# Nanobody design against UPF0235 protein Acid_4414

The target is the bacterial UPF0235 protein Acid_4414, and the binder is a nanobody (VHH).

Target sequence, possibly one domain of the protein: MARLTVRVHPRARRSEITGRLGDAWKLALAAPPVDGKANDECVRFLAGWAGVPRSRVRIVTGLTSRIKVVEIEGVPQEDLERRLKASP

Starting nanobody: QVQLVESGGGSVQAGGSLRLSCAASGNILSFTTMGWFRQAPGKEREGVAALSTEFGITYYADSVKGRFTVSLDNAKNTVYLQMNSLKPEDTALYYCAAVRMFDGDDILGPGGYDYWGQGTQVTVSA

The two are predicted to dock like this:
């Protein structure tokens, strides 16, 4: 079980992790910031990025905030942090 | 160009073992997910096992749990399927598949994968 904090930036051309912001990671989302669409895209993108089914990913805090804590089931925290820090 | 090349198929008696290999022509970690699929004559292609390449999370069809193990050797850029306690119903053409970013709920569904090998035949005799 791993957690990451993201700062989401909706209305992007494509979804991607774009960099670090303190202890958080900047997450561009190709979705509008309305009616849970950004949340759905956050879950879809992070699941795909982690190579896991969508059911393993959920937003645990920040459903209405640009700062979200996301949980990925079955991923060790240290492995998640290693991949995030190794990403250009 | 991405190429996936399977090897290690063959004929064995029931109860025997085989190890399939899938060599990728590029960085295997550029795919988020890789899987093994099989198709017996007259049947639809079905997912057997899958693996998250960066995190090593594995998934298995119920019919093979406890008998098959999927693994990754990053240094050799190769994914393996160790098949133990083989049964005649495991007879099929086995495919390696990969995708750069998985999108979906069914990691054992063939529709989630973009790159496919040619297949290697596994035949298990009674």
């Amino acid at each position: 079980m791993a957690r990451l904090t993201v700062r989401v930036h909706p209305r992007a051309r494509r979804s991607e992790i774009t960099g670090r912001l303190g202890d958080a990671w900047k997450l561009a989302l190709a979705a509008p910031p309305v009616d849970g669409k950004a949340n759905d895209e956050c879950v879809r993108f992070l699941a795909g990025w982690a190579g896991v089914p969508r059911s393993r990913v959920r937003i645990v805090t920040g459903l209405t905030s640009r700062i979200k804590v996301v949980e990925i089931e079955g991923v060790p925290q240290e492995d998640l942090e290693r991949r995030l820090k190794a990403s250009p | 160009q991405v190429q996936l090349v399977e090897s290690g198929g063959g004929s064995v008696q029931a109860g025997g073992s085989l190890r399939l290999s899938c060599a990728a022509s590029g960085n295997i970690l550029s795919f988020t997910t890789m899987g093994w699929f099989r198709q017996a004559p007259g049947k639809e292609r079905e997912g057997v096992a899958a693996l998250s390449t960066e995190f090593g999370i594995t998934y298995y069809a119920d019919s093979v749990k406890g008998r098959f193990t999927v693994s990754l050797d990053n240094a050799k850029n190769t994914v393996y399927l160790q098949m133990n306690s083989l049964k005649p119903e495991d007879t099929a053409l086995y495919y390696c598949a990969a995708v750069r970013m998985f999108d979906g709920d069914d990691i054992l569904g063939p529709g989630g994968y973009d790159y496919w090998g040619q297949g290697t035949q596994v035949t298990v005799s009674a």

The site spans two stretches of the target's helices and loops, Arg44 to Arg56 and Glu73 to Arg83, where arginines mingle with hydrophobic residues. Numbering is sequential along each chain and follows no antibody scheme.

All structures and binding effects here are computed, and only experiments could confirm them. Each mutant carries a single swap made on the running best and is compared with it.

## 1. p.Tyr59Trp

The swap p.Tyr59Trp, in the nanobody's CDR2, is predicted to improve binding. Tyrosine rests against only Pro53 of the target, while tryptophan also reaches Val52 and Arg56, probably thanks to its broader ring. Nearby, binder Ile107 gains contact with Val52, and binder Thr33 forms a hydrogen bond to the target's Gly51 backbone. This mutant becomes the running best.

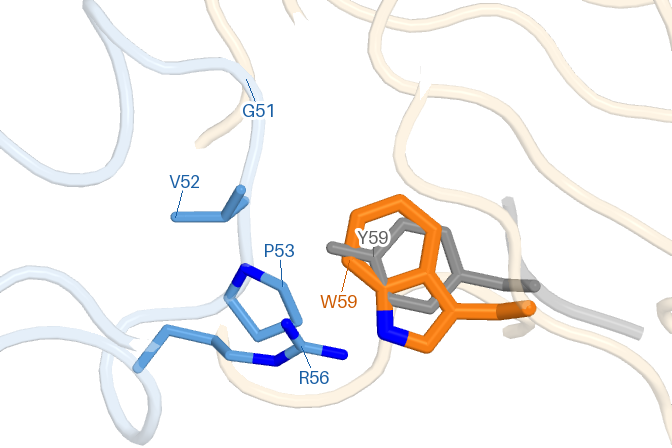
The p.Tyr59Trp swap beside target Gly51, Val52, Pro53 and Arg56, with the old side chain gray, the new one orange and target residues blue. These views use one predicted model apiece and draw its polar contacts as dashes; the text goes by what most predictions agree on, which may be fewer bonds.

## 2. p.Phe102Asn

In CDR3, p.Phe102Asn is expected to hurt binding badly. Phenylalanine covers target Gly51, Val52 and Pro53, and with asparagine the complex cannot be modelled reliably. A small polar amide is probably a poor cover for this nonpolar loop. Phe102 stays.

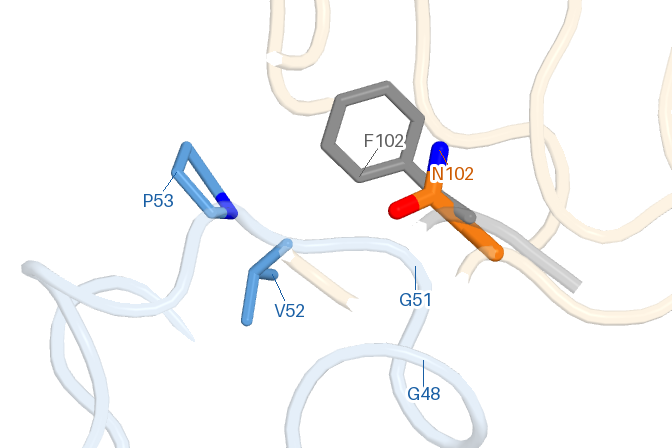
The p.Phe102Asn swap with target Gly48, Gly51, Val52 and Pro53.

## 3. p.Asp103Thr

The CDR3 mutant p.Asp103Thr underperforms severely in silico. Aspartate lies against target Arg44 and forms salt bridges with both it and Arg54. Threonine yields no dependable binding arrangement, which suggests that the negative charge helps anchor the nanobody. Asp103 is kept.

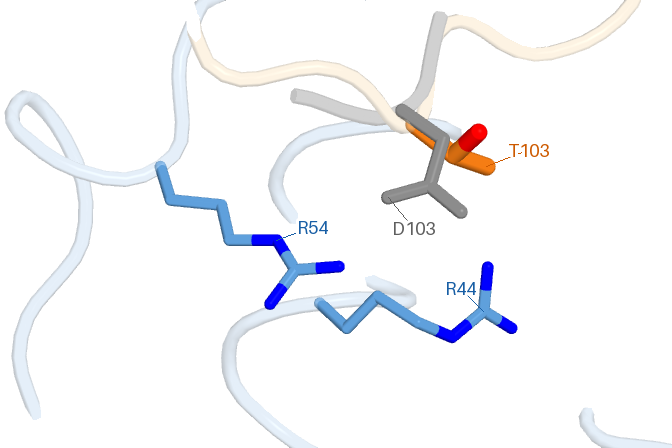
The p.Asp103Thr swap with target Arg44 and Arg54.

## 4. p.Trp59Ser

Back in CDR2, p.Trp59Ser is predicted to impair binding. Tryptophan spans target Val52, Pro53 and Arg56, whereas serine makes no lasting contact, and binder Ile107 loses Val52. Binder Glu54 gains a salt bridge with target Arg83 and binder Phe55 meets Trp49, but these apparently cannot make up for the missing ring. Trp59 remains.

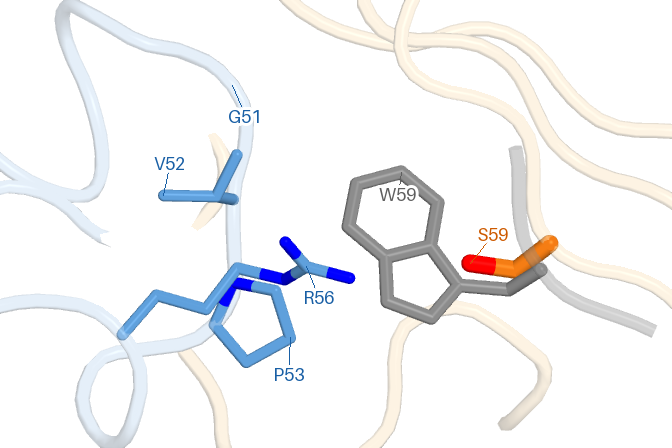
The p.Trp59Ser swap with target Gly51, Val52, Pro53 and Arg56.

## 5. p.Met101Phe

With p.Met101Phe in CDR3, the mutant outperforms the running best in silico. Phenylalanine keeps methionine's contacts with target Phe45, Gly48 and Trp49 and adds Arg44. The backbone of neighboring binder Phe102 also gains a hydrogen bond to that of Gly48. A flat, rigid ring plausibly fits this aromatic helix surface better than a flexible chain. Phe101 is carried forward alongside Trp59.

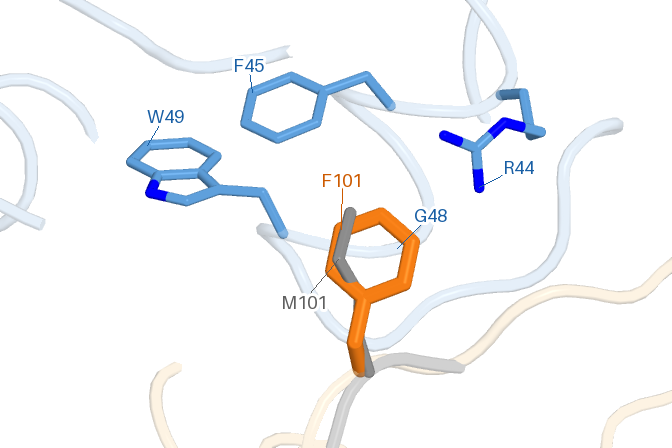
The p.Met101Phe swap with target Arg44, Phe45, Gly48 and Trp49.

## 6. p.Trp59Tyr

Restoring the original CDR2 residue with p.Trp59Tyr is expected to hurt binding. Tyrosine touches target Pro53 and Arg56 and even hydrogen-bonds to the arginine, but both it and binder Ile107 lose Val52. Covering that valine seems to be worth more than the added polar bond. The running best keeps Trp59.

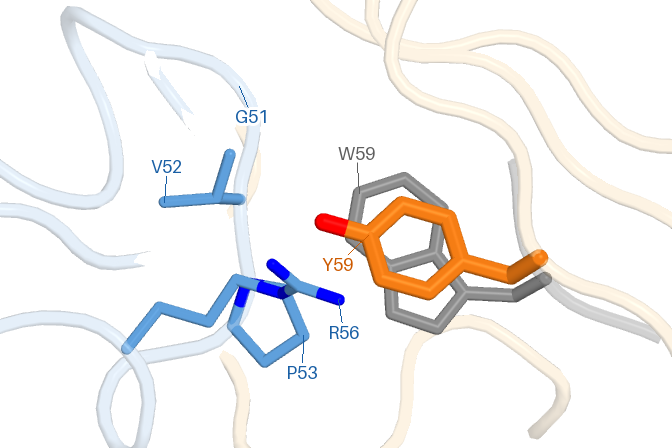
The p.Trp59Tyr swap with target Gly51, Val52, Pro53 and Arg56.

## 7. p.Asp105Ile

The CDR3 swap p.Asp105Ile is predicted to impair binding. Aspartate only grazes target Pro53 and Arg54, and isoleucine grazes Pro53 alone. The backbone hydrogen bond between binder Phe102 and target Gly48 also disappears. Losing a negative charge near Arg54, or disturbing the loop, may be responsible. Asp105 stays.

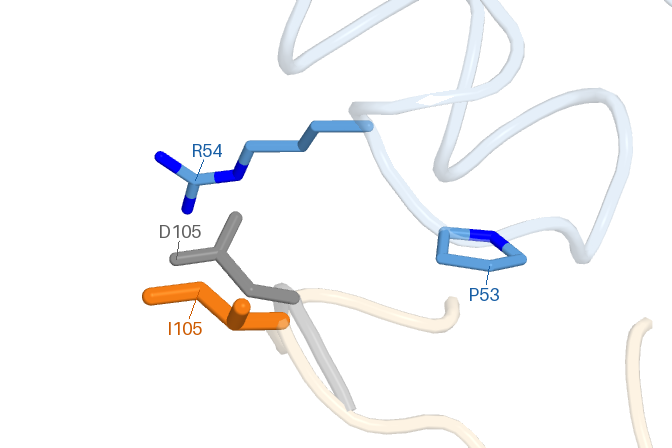
The p.Asp105Ile swap with target Pro53 and Arg54.

## 8. p.Asp105Ala

At the same position, p.Asp105Ala underperforms in silico. Aspartate's faint contacts with target Pro53 and Arg54 give way to no persistent contact, and nothing else is lost. Since small and bulky nonpolar replacements both fall short, aspartate may contribute through longer-range attraction or loop shape, though the contacts cannot settle this. Asp105 is retained.

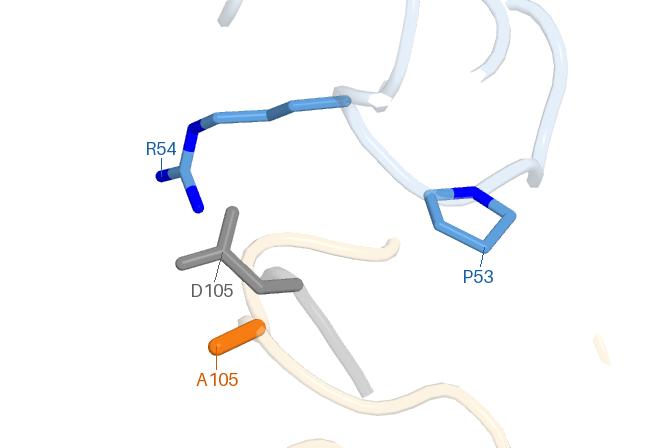
The p.Asp105Ala swap with target Pro53 and Arg54.

## 9. p.Ile57Trp

Placing p.Ile57Trp in CDR2 is expected to hurt binding greatly. Isoleucine sits against target Gly74, and the tryptophan mutant gives no trustworthy model of the complex. Because glycine has no side chain, isoleucine presumably lies close to the target backbone, with little room for a double ring. Ile57 remains.

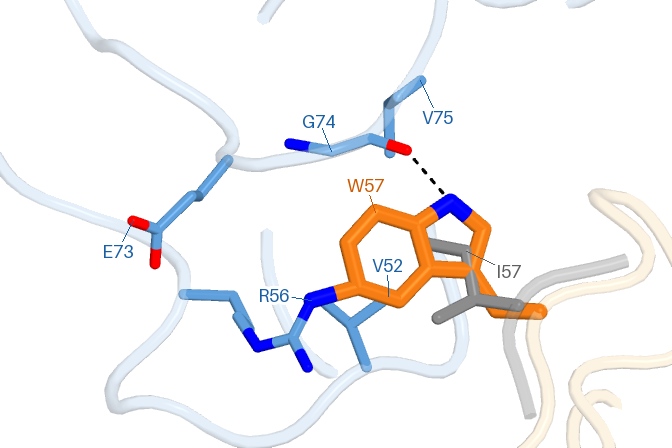
The p.Ile57Trp swap with target Val52, Arg56, Glu73, Gly74 and Val75.

## 10. p.Phe101Gln

In CDR3, p.Phe101Gln is predicted to impair binding. Glutamine still meets target Phe45, Gly48 and Trp49 and hydrogen-bonds to the Phe45 backbone, but gives up Arg44. Binder Thr32 gains a hydrogen bond to the Gly48 backbone while binder Phe102 loses its own, and binder Ile57 leaves target Gly74. The new polar bonds seem a poor trade for phenylalanine's fit, so Phe101 stays.

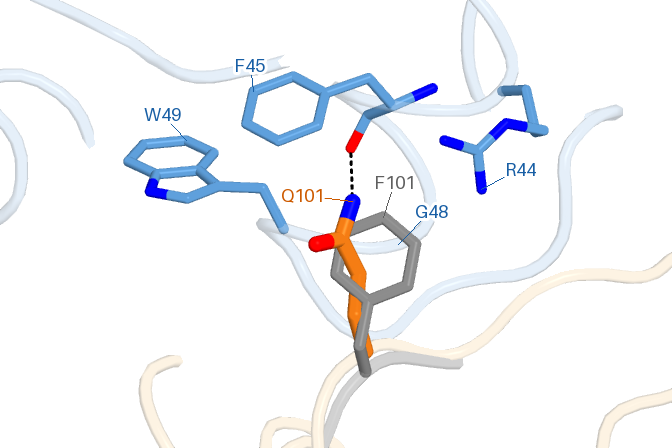
The p.Phe101Gln swap with target Arg44, Phe45, Gly48 and Trp49.

## 11. p.Phe55Leu

The CDR2 mutant p.Phe55Leu underperforms by a wide margin in silico. Phenylalanine nestles among target Ala50, Val75, Asp79, Leu80 and Arg83. Leucine misses Asp79 and Leu80, and binder Ile57 loses Gly74. Hydrophobicity alone appears insufficient here, as filling the patch probably takes the ring's reach. Phe55 is kept.

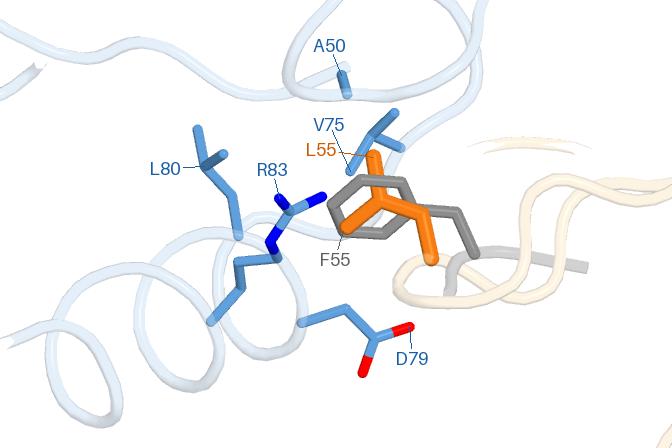
The p.Phe55Leu swap with target Ala50, Val75, Asp79, Leu80 and Arg83.

## 12. p.Ser52Leu

Also in CDR2, p.Ser52Leu is predicted to impair binding sharply. Serine hydrogen-bonds to the backbone of target Ala50, and with leucine no convincing complex emerges. Leucine both removes the hydroxyl and adds bulk, and either could be the cause. Ser52 stays.

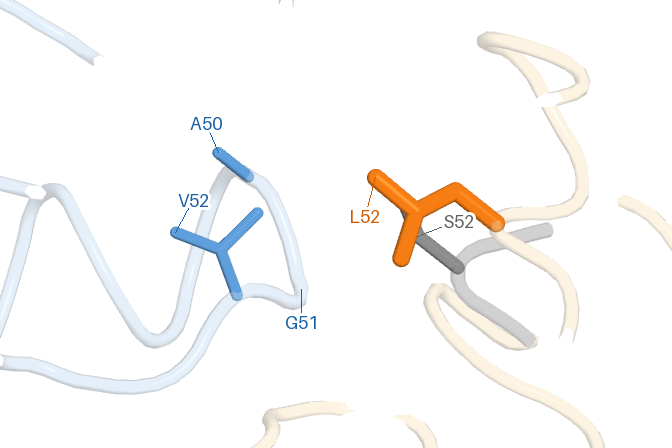
The p.Ser52Leu swap with target Ala50, Gly51 and Val52.

## 13. p.Glu54His

The swap p.Glu54His, in CDR2, is expected to help binding. Glutamate and histidine both lie against target Arg83, so the contacts do not explain the gain. Histidine can stack with arginine, and this glutamate forms no salt bridge in the running best, but stacking is only a possibility. His54 joins Trp59 and Phe101 in the running best.

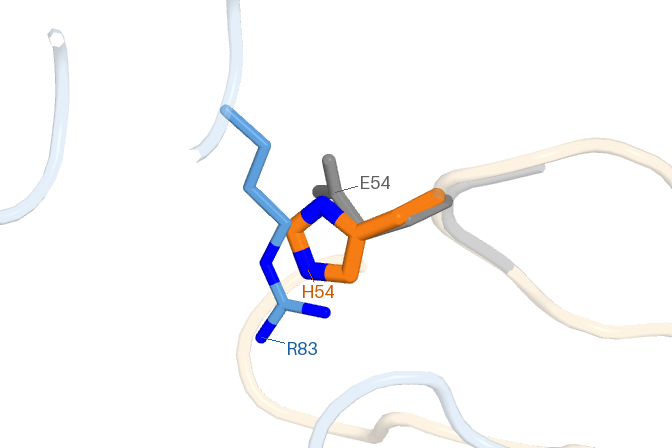
The p.Glu54His swap with target Arg83.

## 14. p.Trp59Tyr

With His54 now in place, p.Trp59Tyr underperforms heavily in silico. As before, tyrosine keeps target Pro53 and Arg56 and hydrogen-bonds to Arg56, while it and binder Ile107 lose Val52. This again points to the value of covering Val52, although the contacts do not say why the penalty is larger this time. Trp59 is retained.

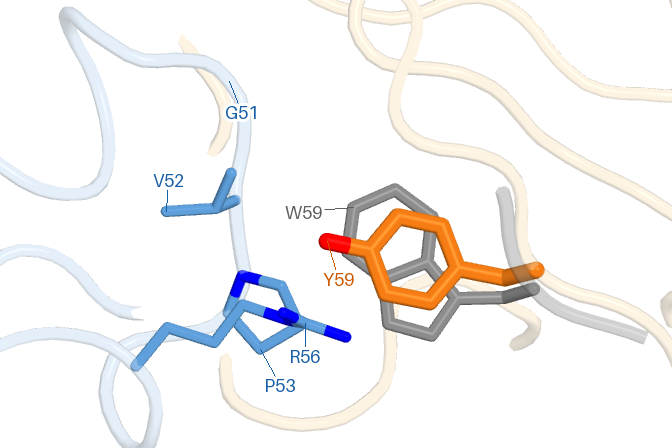
The p.Trp59Tyr swap with target Gly51, Val52, Pro53 and Arg56.

## 15. p.Phe101Trp

In CDR3, p.Phe101Trp is expected to hurt binding substantially. Tryptophan keeps target Phe45, Gly48 and Trp49 but loses Arg44, and the backbone hydrogen bond from binder Phe102 to Gly48 breaks. Methionine and glutamine lack these same features, suggesting that phenylalanine's particular shape seats the loop and that the larger ring displaces it. Phe101 remains.

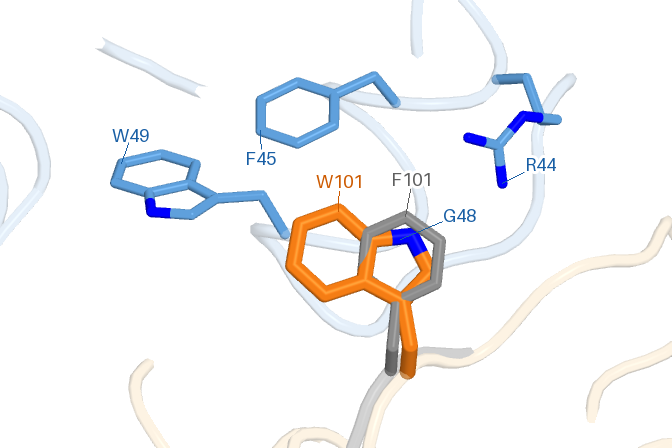
The p.Phe101Trp swap with target Arg44, Phe45, Gly48 and Trp49.

## 16. p.Phe102Ser

The CDR3 swap p.Phe102Ser is predicted to impair binding severely. Serine preserves the backbone hydrogen bond to target Gly48 and the contact with Gly51, but uncovers Val52 and Pro53. Binder Phe101 loses Arg44, while binder Asp105 settles against Arg54. Together with the asparagine mutant, this suggests that the position needs a large nonpolar side chain. Phe102 stays.

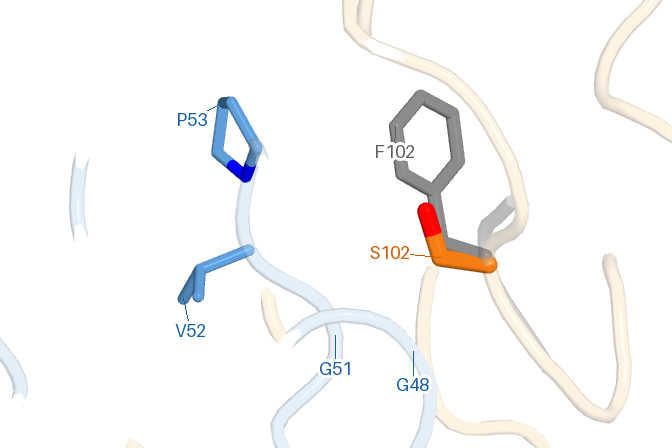
The p.Phe102Ser swap with target Gly48, Gly51, Val52 and Pro53.

## The best design and what the target wants

The best design overall is p.Glu54His/p.Trp59-containing mutant 13, written in full as p.Glu54His/p.Tyr59Trp/p.Met101Phe. It far outperforms the starting nanobody in silico, and its interface is modelled with confidence.

Final sequence: QVQLVESGGGSVQAGGSLRLSCAASGNILSFTTMGWFRQAPGKEREGVAALSTHFGITWYADSVKGRFTVSLDNAKNTVYLQMNSLKPEDTALYYCAAVRFFDGDDILGPGGYDYWGQGTQVTVSA

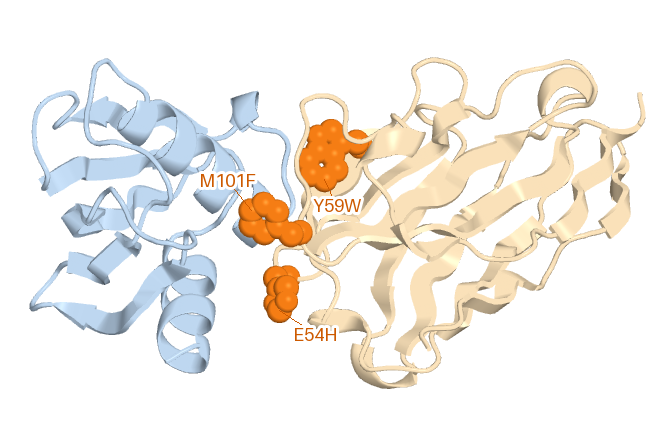
The whole final complex, with the target pale blue, the nanobody pale orange and the side chains that differ from the start as orange spheres.

The predictions favor aromatic side chains matched in size to each patch. The target's Val52 and Pro53 are covered by binder Trp59 and Phe102, assisted by Ile107, which was not varied. The helix surface from Arg44 to Trp49 prefers phenylalanine at binder position 101, and the patch around Val75 and Leu80 prefers phenylalanine to leucine at 55.

Among polar contacts, the predictions favor binder Asp103 between target Arg44 and Arg54, and a small hydrogen-bonding serine at 52 against the Ala50 backbone. Binder Thr33 and the Phe102 backbone add hydrogen bonds to target Gly51 and Gly48. Aspartate at binder position 105 and histidine at 54 are also preferred, for less certain reasons.

The changes to avoid, by these predictions, are shrinking the rings at binder positions 55, 59 and 102, removing the acids at 103 and 105, and adding bulk at Ser52, Ile57 or Phe101. In the mutants tried, a new hydrogen bond or salt bridge is not expected to repay the loss of a well-fitted ring.